# Antibody changes against a DUF503 protein

The target was a DUF503 domain-containing protein from Chloroflexota, possibly one domain of a longer chain. Its site lay mainly on β-strands, with adjoining loops and the end of a helix.

Target sequence: MTTVGLLTIELYVPGVTSLKEKRGIVKPLIARVRNQFNVSVAEVEDQDQLGHTVLAVAAVSASPDYVHGLLTRVAESLADWRLDAELVDYQIDLL

Starting antibody Fv: VH: QVQLQHSGGGLEQPGGSLRISCAASGFDFRVSMMSWVRQAPGKGLQWVSTIIVQSGRTHYADSVRGRFTVSRDTSKNMVYLQMNSLRVEDTALYYCVKVQHRQSFWGQGTLVTVSS VL: DIQMTQSPATLSVSPGETVTLSCRASQSIRKMLAWYRHKAGQAPMILVSGASNLASGAPARFSGSGYGTEFTLTITSLQSEDFAVYYCLQRDLFPWTFGQGTKVEVK

Predicted complex (target, then binder):
């Protein structure tokens, strides 16, 4: 049976004065997640707003426990990598 | 489920100090944005302060800046509001709030009364 | 600081009516506006975030709109629990600021 999981992440991006500067903080985080985990990841909301953005991370497997564990590890890794962005919430949904 | 449990309210004199507390459970407290919002008797809602728990970054309403300090203890899942140099106009019901992109969760509030 | 002004201050209406509440910001807050219903004796309840996104658990009779400086909340077919005070909150810039409230009361 196929399980799809969705991790939704809210980021606060303090001190940026332009969308270029914001993207210089957000894009490396997206790239690192994509490189370290077998997931799809994208900026899905507030990409045109300063100081805030929403990322979505998706994973698929036959095992619900595997999907949930993977997305949990993504969220925990993002919390540990926070050099220039601050996690303010996340939510995991199994679809 | 998100639960926010208040403690520490009460009566104090103008110029005094009081600390109110909020115990959080049911979510990953380390990755949250927590606020204090108050309502004085007969008045509307007033945002007081926000802390981004991961970084400890804080923000304050002008009326409390320099007198109030919001803080957190991630090992105890606690948010605190230290209120110094209290004024009568600080009398209010104080709510602890977990703030999210499309939702907020509110505690039941704790009453702080400042009078001589 | 960004000033939020709500109108009307008080609205007297009958159950089942449709009403529209207004909130104006002193400068653009883009879509960073939330609406709350506050019934006496209860914690405030978020109804709408991001100007138009119905919050989880909020009744479908609530809808919000607006961008920039002008925002509205529409309540279709008012229910008994909707007689309360309504607040808008801007979360675009710190310090966050509430409007002064609109009281919706039974006629």
């Amino acid at each position: 049976m196929t399980t799809v999981g969705l991790l939704t992440i809210e980021l606060y991006v303090p001190g940026v004065t332009s969308l270029k500067e914001k993207r210089g903080i957000v894009k490396p985080l997206i790239a690192r997640v994509r490189n370290q985990f077998n997931v799809s990841v994208a900026e899905v909301e507030d990409q045109d707003q300063l100081g805030h953005t929403v990322l979505a991370v998706a994973a698929v497997s036959a095992s619900p426990d595997y999907v949930h564990g993977l997305l949990t590890r993504v969220a925990e890794s993002l919390a540990d990598w926070r050099l220039d962005a601050e996690l303010v919430d996340y939510q995991i949904d199994l679809l | 489920q998100v639960q926010l449990q208040h403690s520490g309210g009460g009566l104090e004199q103008p110029g005094g100090s009081l600390r109110i507390s909020c115990a959080a459970s049911g979510f990953d407290f380390r990755v949250s944005m927590m606020s204090w919002v108050r309502q004085a008797p007969g008045k509307g809602l007033q945002w007081v302060s926000t802390i981004i728990v991961q970084s400890g970054r804080t923000h304050y309403a002008d009326s409390v800046r320099g007198r109030f300090t919001v803080s957190r203890d991630t090992s105890k899942n606690m948010v605190y509001l230290q209120m110094n140099s209290l004024r009568v106009e600080d009398t209010a019901l104080y709510y602890c709030v977990k703030v999210q992109h499309r939702q907020s969760f509110w505690g039941q509030g704790t009453l702080v009364t400042v009078s001589s | 600081d960004i000033q939020m002004t709500q109108s009307p201050a008080t609205l007297s209406v009958s159950p089942g009516e449709t009403v529209t509440l207004s909130c104006r910001a002193s400068q653009s807050i883009r879509k960073m506006l939330a609406w709350y219903r506050h019934k006496a004796g209860q914690a405030p309840m978020i109804l709408v975030s991001g100007a138009s996104n119905l919050a989880s658990g909020a009744p479908a009779r609530f809808s919000g709109s607006g961008y920039g400086t002008e925002f509205t909340l529409t309540i279709t077919s008012l229910q008994s629990e909707d007689f309360a005070v309504y607040y808008c909150l801007q979360r675009d810039l710190f310090p966050w600021t509430f409007g002064q409230g609109t009281k919706v009361e039974v006629k």

All structures and binding effects here came from computation rather than measurement. Residues were numbered sequentially along each chain, without an antibody numbering scheme. Each mutant was built from, and compared with, the best design so far.

## Heavy-chain p.His101Tyr and p.Arg102Pro

In CDR-H3, His101 hydrogen-bonded to target Glu10 and Glu45 and lay against His52 and Val54, while Arg102 formed a salt bridge with Glu45. The double mutant was a far poorer predicted binder, with no reliable placement on the target. Proline removes a charge and constrains the backbone, but this pair could not separate the two changes.

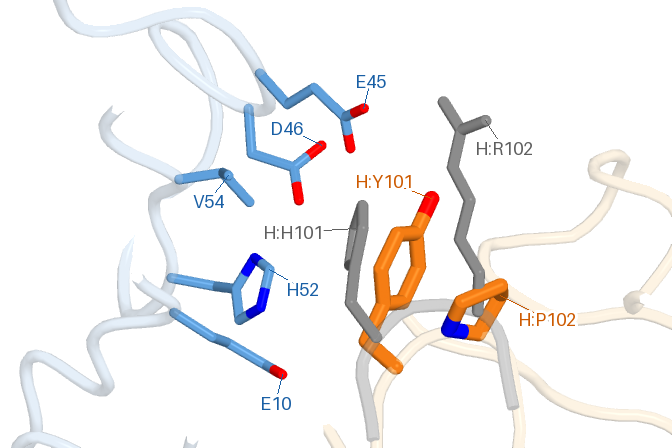
Heavy-chain p.His101Tyr and p.Arg102Pro near target Glu10, Glu45, His52 and Val54, with old side chains gray, new ones orange and target residues blue. Here and below, any dashes link polar atoms that lie close in one sampled model; the text goes by what most predictions agree on, which may be fewer bonds.

## Light-chain p.Met32Lys

Met32 in CDR-L1 rested against target Gln49. The predicted effect of lysine was large and positive. It formed a salt bridge with target Asp46 and a hydrogen bond to Gln49, so a charged amine probably suited this polar loop better than methionine. The gain came despite heavy-chain Gln100 losing its hydrogen bond to target Asp89, and this mutant became the best design so far.

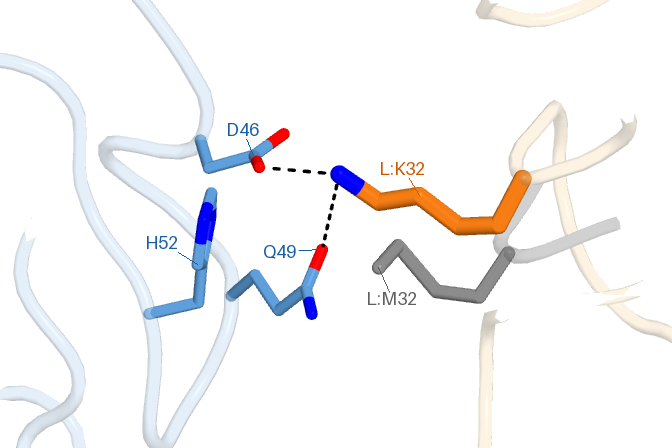
Light-chain p.Met32Lys beside target Asp46, Gln49 and His52.

## Heavy-chain p.Ser55Asp

Ser55 in CDR-H2 hydrogen-bonded to target Glu86. Aspartate gave a much poorer predicted binder. No dependable complex emerged, plausibly because a hydrogen-bond donor had become a carboxylate facing another carboxylate.

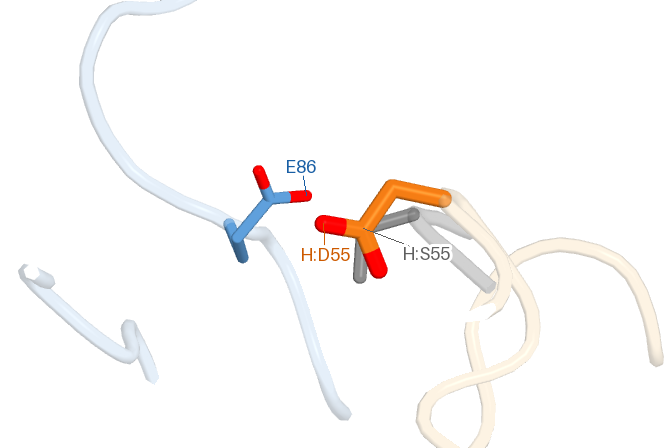
Heavy-chain p.Ser55Asp beside target Glu86.

## Heavy-chain p.Arg30Gln

Arg30 in CDR-H1 only grazed target Glu76. The predicted effect of glutamine was strongly negative, and the binding geometry became uncertain. So faint a contact did not explain this, although longer-range attraction to the acidic surface may have mattered.

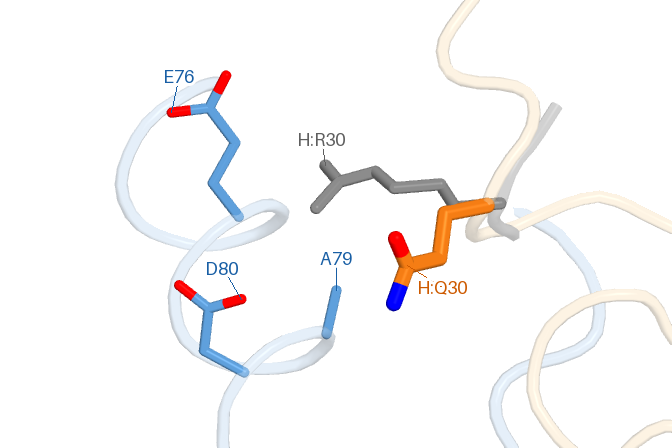
Heavy-chain p.Arg30Gln near target Glu76, Ala79 and Asp80.

## Heavy-chain p.Arg57Ile

Arg57 in CDR-H2 lay against target Glu86 and formed a salt bridge with it. With isoleucine, the antibody was a far poorer predicted binder and lacked a convincing position. A hydrocarbon side chain presumably left Glu86 without its charge partner.

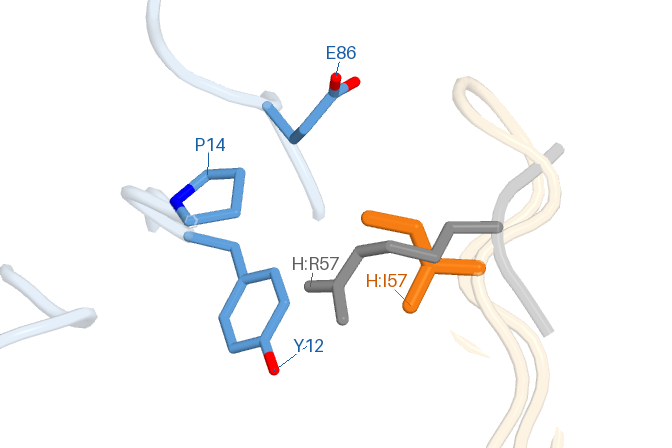
Heavy-chain p.Arg57Ile near target Tyr12, Pro14 and Glu86.

## Heavy-chain p.Val31Phe

Val31 in CDR-H1 sat along the target strand from Leu87 to Tyr90. The predicted effect of phenylalanine was about neutral, and valine stayed. The ring kept Leu87 and Tyr90 and reached Ala79 but gave up Val88 and Asp89, while heavy-chain Arg30 gained a salt bridge with target Glu76. Gains and losses apparently balanced.

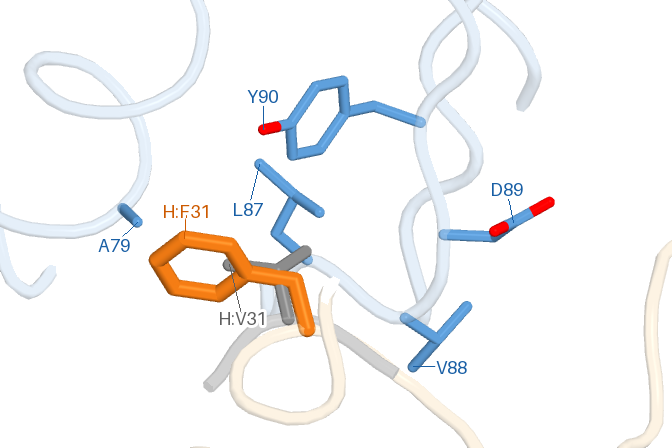
Heavy-chain p.Val31Phe beside target Ala79 and Leu87 through Tyr90.

## Heavy-chain p.Arg102Gly

This change replaced the CDR-H3 arginine that paired with target Glu45. The mutant was a much poorer predicted binder. Glycine made no lasting contact, and its neighbors loosened too: heavy-chain Gln100 left target Asp89, and heavy-chain His101 lost Val54 and its backbone bond to Glu10. Arg102 therefore seemed to steady the loop as well as supply charge.

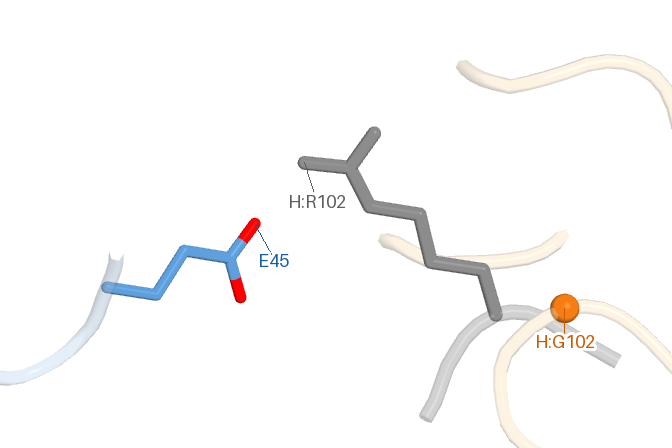
Heavy-chain p.Arg102Gly beside target Glu45.

## Light-chain p.Phe94Arg

Phe94 in CDR-L3 leaned on target Tyr12. Arginine had a large negative predicted effect. It hardly reached the tyrosine, and heavy-chain Met33 lost its backbone hydrogen bond to target Val88. Even on an acidic target, this spot apparently suited an aromatic ring better than a positive charge.

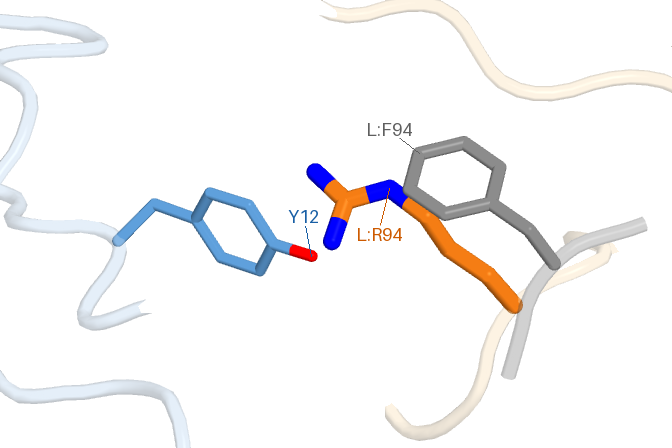
Light-chain p.Phe94Arg beside target Tyr12.

## Heavy-chain p.Ile52Val

Ile52 in CDR-H2 nestled among target Tyr12, Glu86 and Val88. Valine made a poorer predicted binder. It retained Glu86 and Val88 but lost Tyr12, suggesting that isoleucine's extra carbon was needed to span the patch.

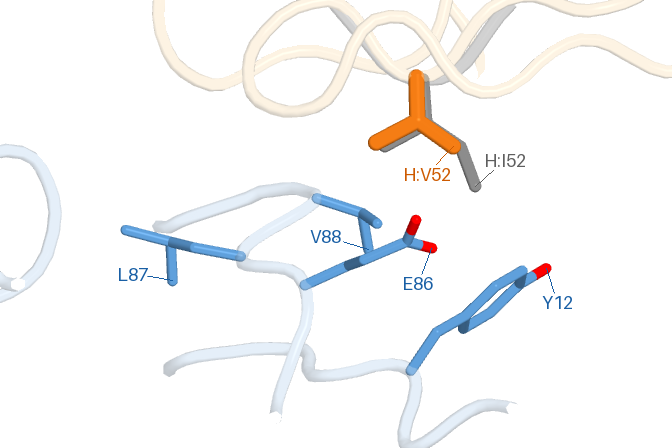
Heavy-chain p.Ile52Val among target Tyr12, Glu86, Leu87 and Val88.

## Heavy-chain p.Ile52Leu

Leucine next replaced the isoleucine touching target Tyr12, Glu86 and Val88. The predicted effect was strongly negative, with no trustworthy arrangement of the complex. Leucine has the same size but branches farther from the backbone, so shape probably mattered alongside hydrophobicity.

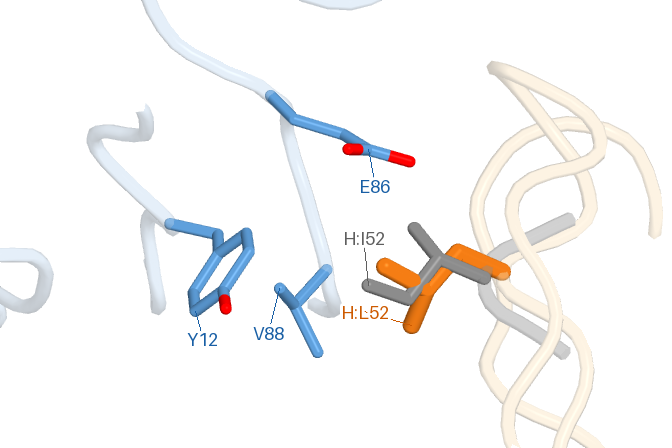
Heavy-chain p.Ile52Leu among target Tyr12, Glu86 and Val88.

## Light-chain p.Lys32Phe

Lys32 held target Asp46 by a salt bridge and Gln49 by a hydrogen bond. The phenylalanine mutant was a poorer predicted binder. Its ring touched both residues but made neither polar bond. As with methionine earlier, nonpolar contact seemed a weak substitute for the amine.

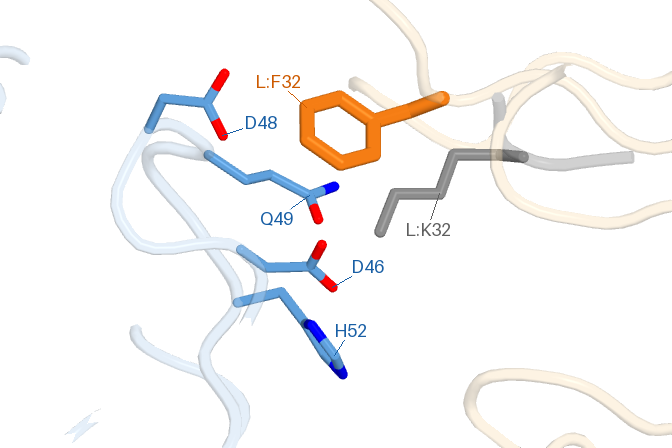
Light-chain p.Lys32Phe near target Asp46, Asp48, Gln49 and His52.

## Heavy-chain p.Ile52Lys

This change put a positive charge where Ile52 met target Tyr12, Glu86 and Val88. The result was a far poorer predicted binder that could not be placed with confidence. Any attraction to Glu86 was probably outweighed by losing the compact, branched fit against the other residues.

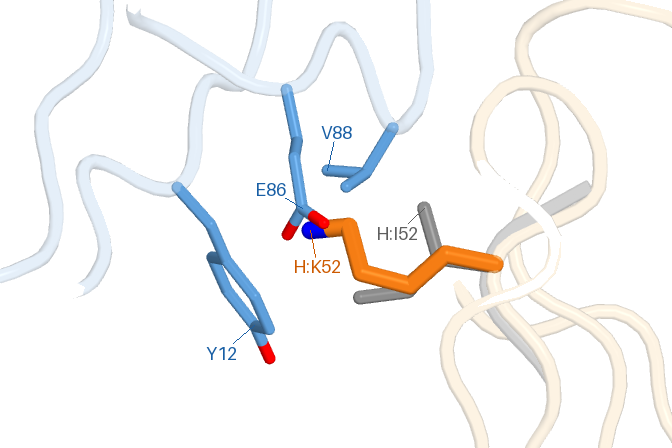
Heavy-chain p.Ile52Lys, laid onto the earlier design's pose, near target Tyr12, Glu86 and Val88.

## Heavy-chain p.Ile52Leu and p.Ser55His

Ile52 contacted target Tyr12, Glu86 and Val88, and Ser55 hydrogen-bonded to Glu86. Together, the changes had a large negative predicted effect. Leu52 reached the same residues as isoleucine, while His55 touched Glu86 without the hydrogen bond. Leucine had already fared badly alone, so histidine's share remained unclear.

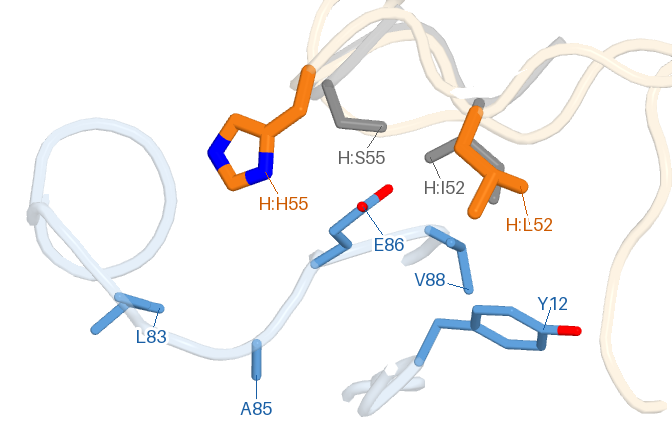
Heavy-chain p.Ile52Leu and p.Ser55His near target Tyr12, Glu86 and Val88.

## Heavy-chain p.Ser32His and light-chain p.Arg30Ser

Heavy-chain Ser32 in CDR-H1 just brushed target Val88, and light-chain Arg30 in CDR-L1 hydrogen-bonded to target Gln49. This mutant was a much poorer predicted binder, without a well-defined binding mode. Crowding by histidine or loss of the arginine could have been responsible; neither change was tried alone.

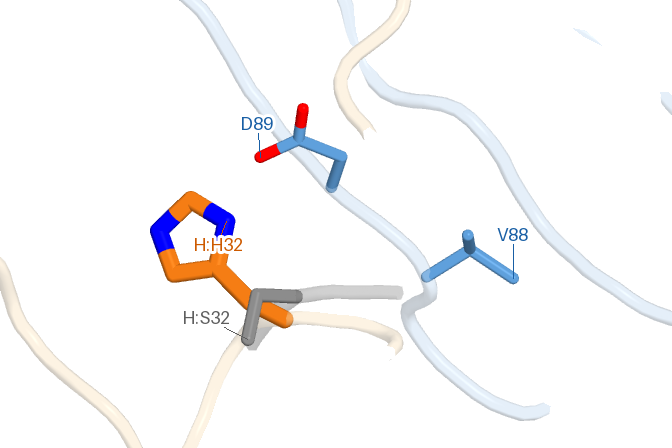
Heavy-chain p.Ser32His near target Val88 and Asp89.

## Heavy-chain p.His101Tyr

In the best design so far, His101 touched target Val54 and hydrogen-bonded to Glu45 and, through its backbone, Glu10. Tyrosine alone left predicted binding essentially unchanged and was not kept. It preserved these contacts and added target His52, while heavy-chain Met33 lost its backbone bond to target Val88. This tolerance pointed to proline as the likelier problem in the first mutant, although the backgrounds differed at light-chain position 32.

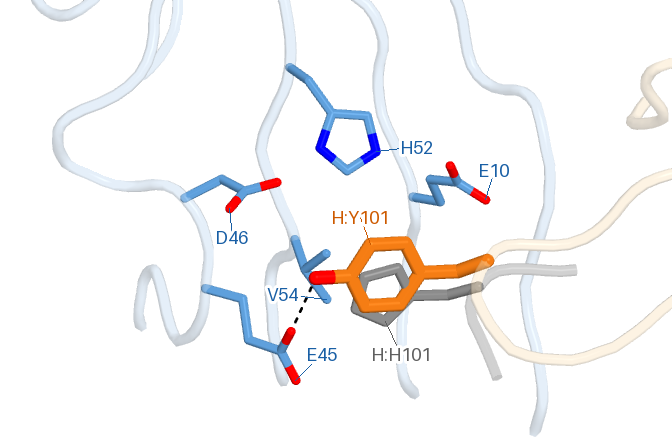
Heavy-chain p.His101Tyr near target Glu10, Glu45, His52 and Val54.

## Heavy-chain p.Ile52Ser

Here a small polar residue replaced Ile52 against target Tyr12, Glu86 and Val88. The predicted effect was large and negative, and no credible pose was found. Serine probably left the patch underfilled, in keeping with the milder loss from valine.

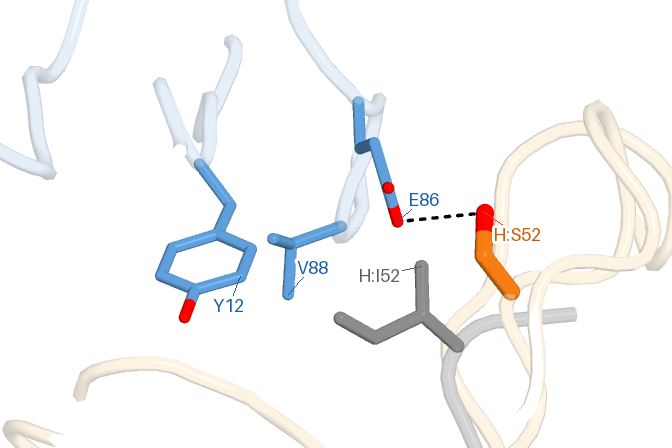
Heavy-chain p.Ile52Ser near target Tyr12, Glu86 and Val88.

## Heavy-chain p.His101Arg

Arginine replaced the histidine that bonded to target Glu10 and Glu45 and touched Val54. This mutant was a better predicted binder and became the best design so far. Arg101 still lay against Glu10 and Val54 and now formed a salt bridge with Glu45, although the backbone bonds to Glu10 and from heavy-chain Met33 to target Val88 were lost. Since tyrosine had brought no gain, the full positive charge was the likely advantage.

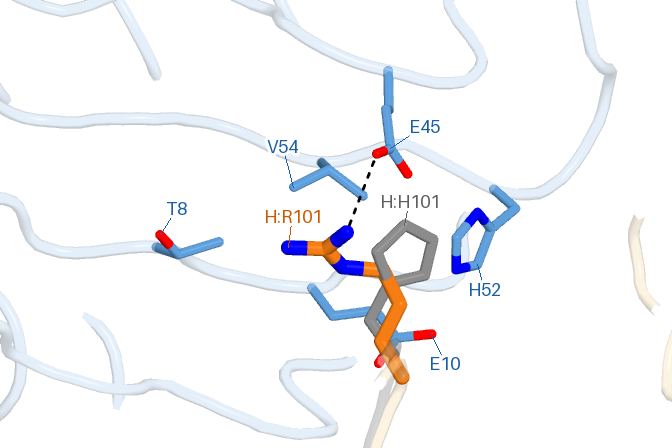
Heavy-chain p.His101Arg near target Glu10, Glu45, His52 and Val54.

## Heavy-chain p.Gln100Arg and light-chain p.Asp92Asn

Heavy-chain Gln100 in CDR-H3 rested on target Asp89, and light-chain Asp92 in CDR-L3 had only marginal contact with target Gln49. The predicted effect of the pair was positive, and both changes were kept. Arg100 formed a salt bridge with Asp89 and a hydrogen bond to target Gln91, while Asn92 made no persistent contact. The new bonds may have helped, as may removing a negative charge near an acidic surface, but neither change was isolated.

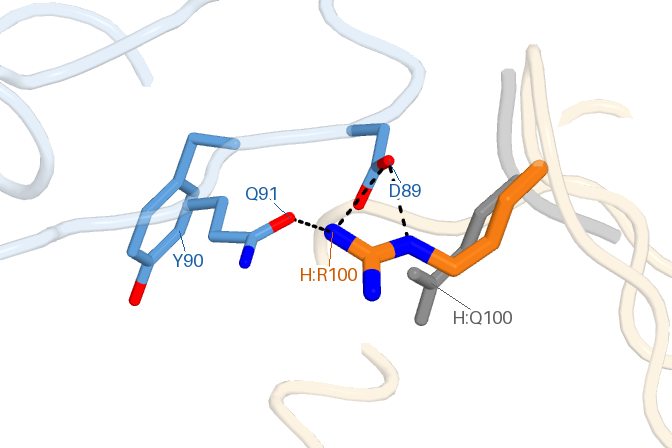
Heavy-chain p.Gln100Arg beside target Asp89, Tyr90 and Gln91.

## The overall best design

The best design carried light-chain p.Met32Lys and p.Asp92Asn with heavy-chain p.Gln100Arg and p.His101Arg. It was a far better predicted binder than the starting antibody, with a confidently modelled interface.

Final sequence: VH: QVQLQHSGGGLEQPGGSLRISCAASGFDFRVSMMSWVRQAPGKGLQWVSTIIVQSGRTHYADSVRGRFTVSRDTSKNMVYLQMNSLRVEDTALYYCVKVRRRQSFWGQGTLVTVSS VL: DIQMTQSPATLSVSPGETVTLSCRASQSIRKKLAWYRHKAGQAPMILVSGASNLASGAPARFSGSGYGTEFTLTITSLQSEDFAVYYCLQRNLFPWTFGQGTKVEVK

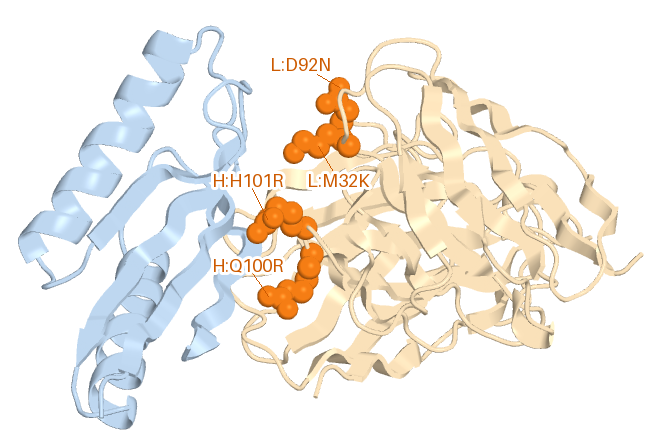
The final complex, with the target pale blue, the antibody pale orange and side chains that differ from the start as orange spheres.

## What this target wants from a binder

The predictions favored positive side chains placed against particular target carboxylates: heavy-chain Arg101 and Arg102 at Glu45, heavy-chain Arg57 at Glu86, and light-chain Lys32 at Asp46. Heavy-chain Arg100 at Asp89 fitted this pattern, though it was tested only in a pair. They also favored keeping heavy-chain Arg30, despite its slight contact, and the small hydrogen-bond donor Ser55 facing target Glu86.

Around target Tyr12 and Val88, the preference was for nonpolar shape. Heavy-chain Ile52 outperformed every replacement tried, and light-chain Phe94 outperformed arginine. Heavy-chain position 31 accepted valine or phenylalanine. Heavy-chain Asp28 bonded to target Tyr90, and heavy-chain Gln54 to the target backbone at Ala79 and Leu87, but neither was varied.

The predictions argued against an acid facing Glu86, removal of the salt-bridging residues, and positive charge in place of the nonpolar side chains that met Tyr12.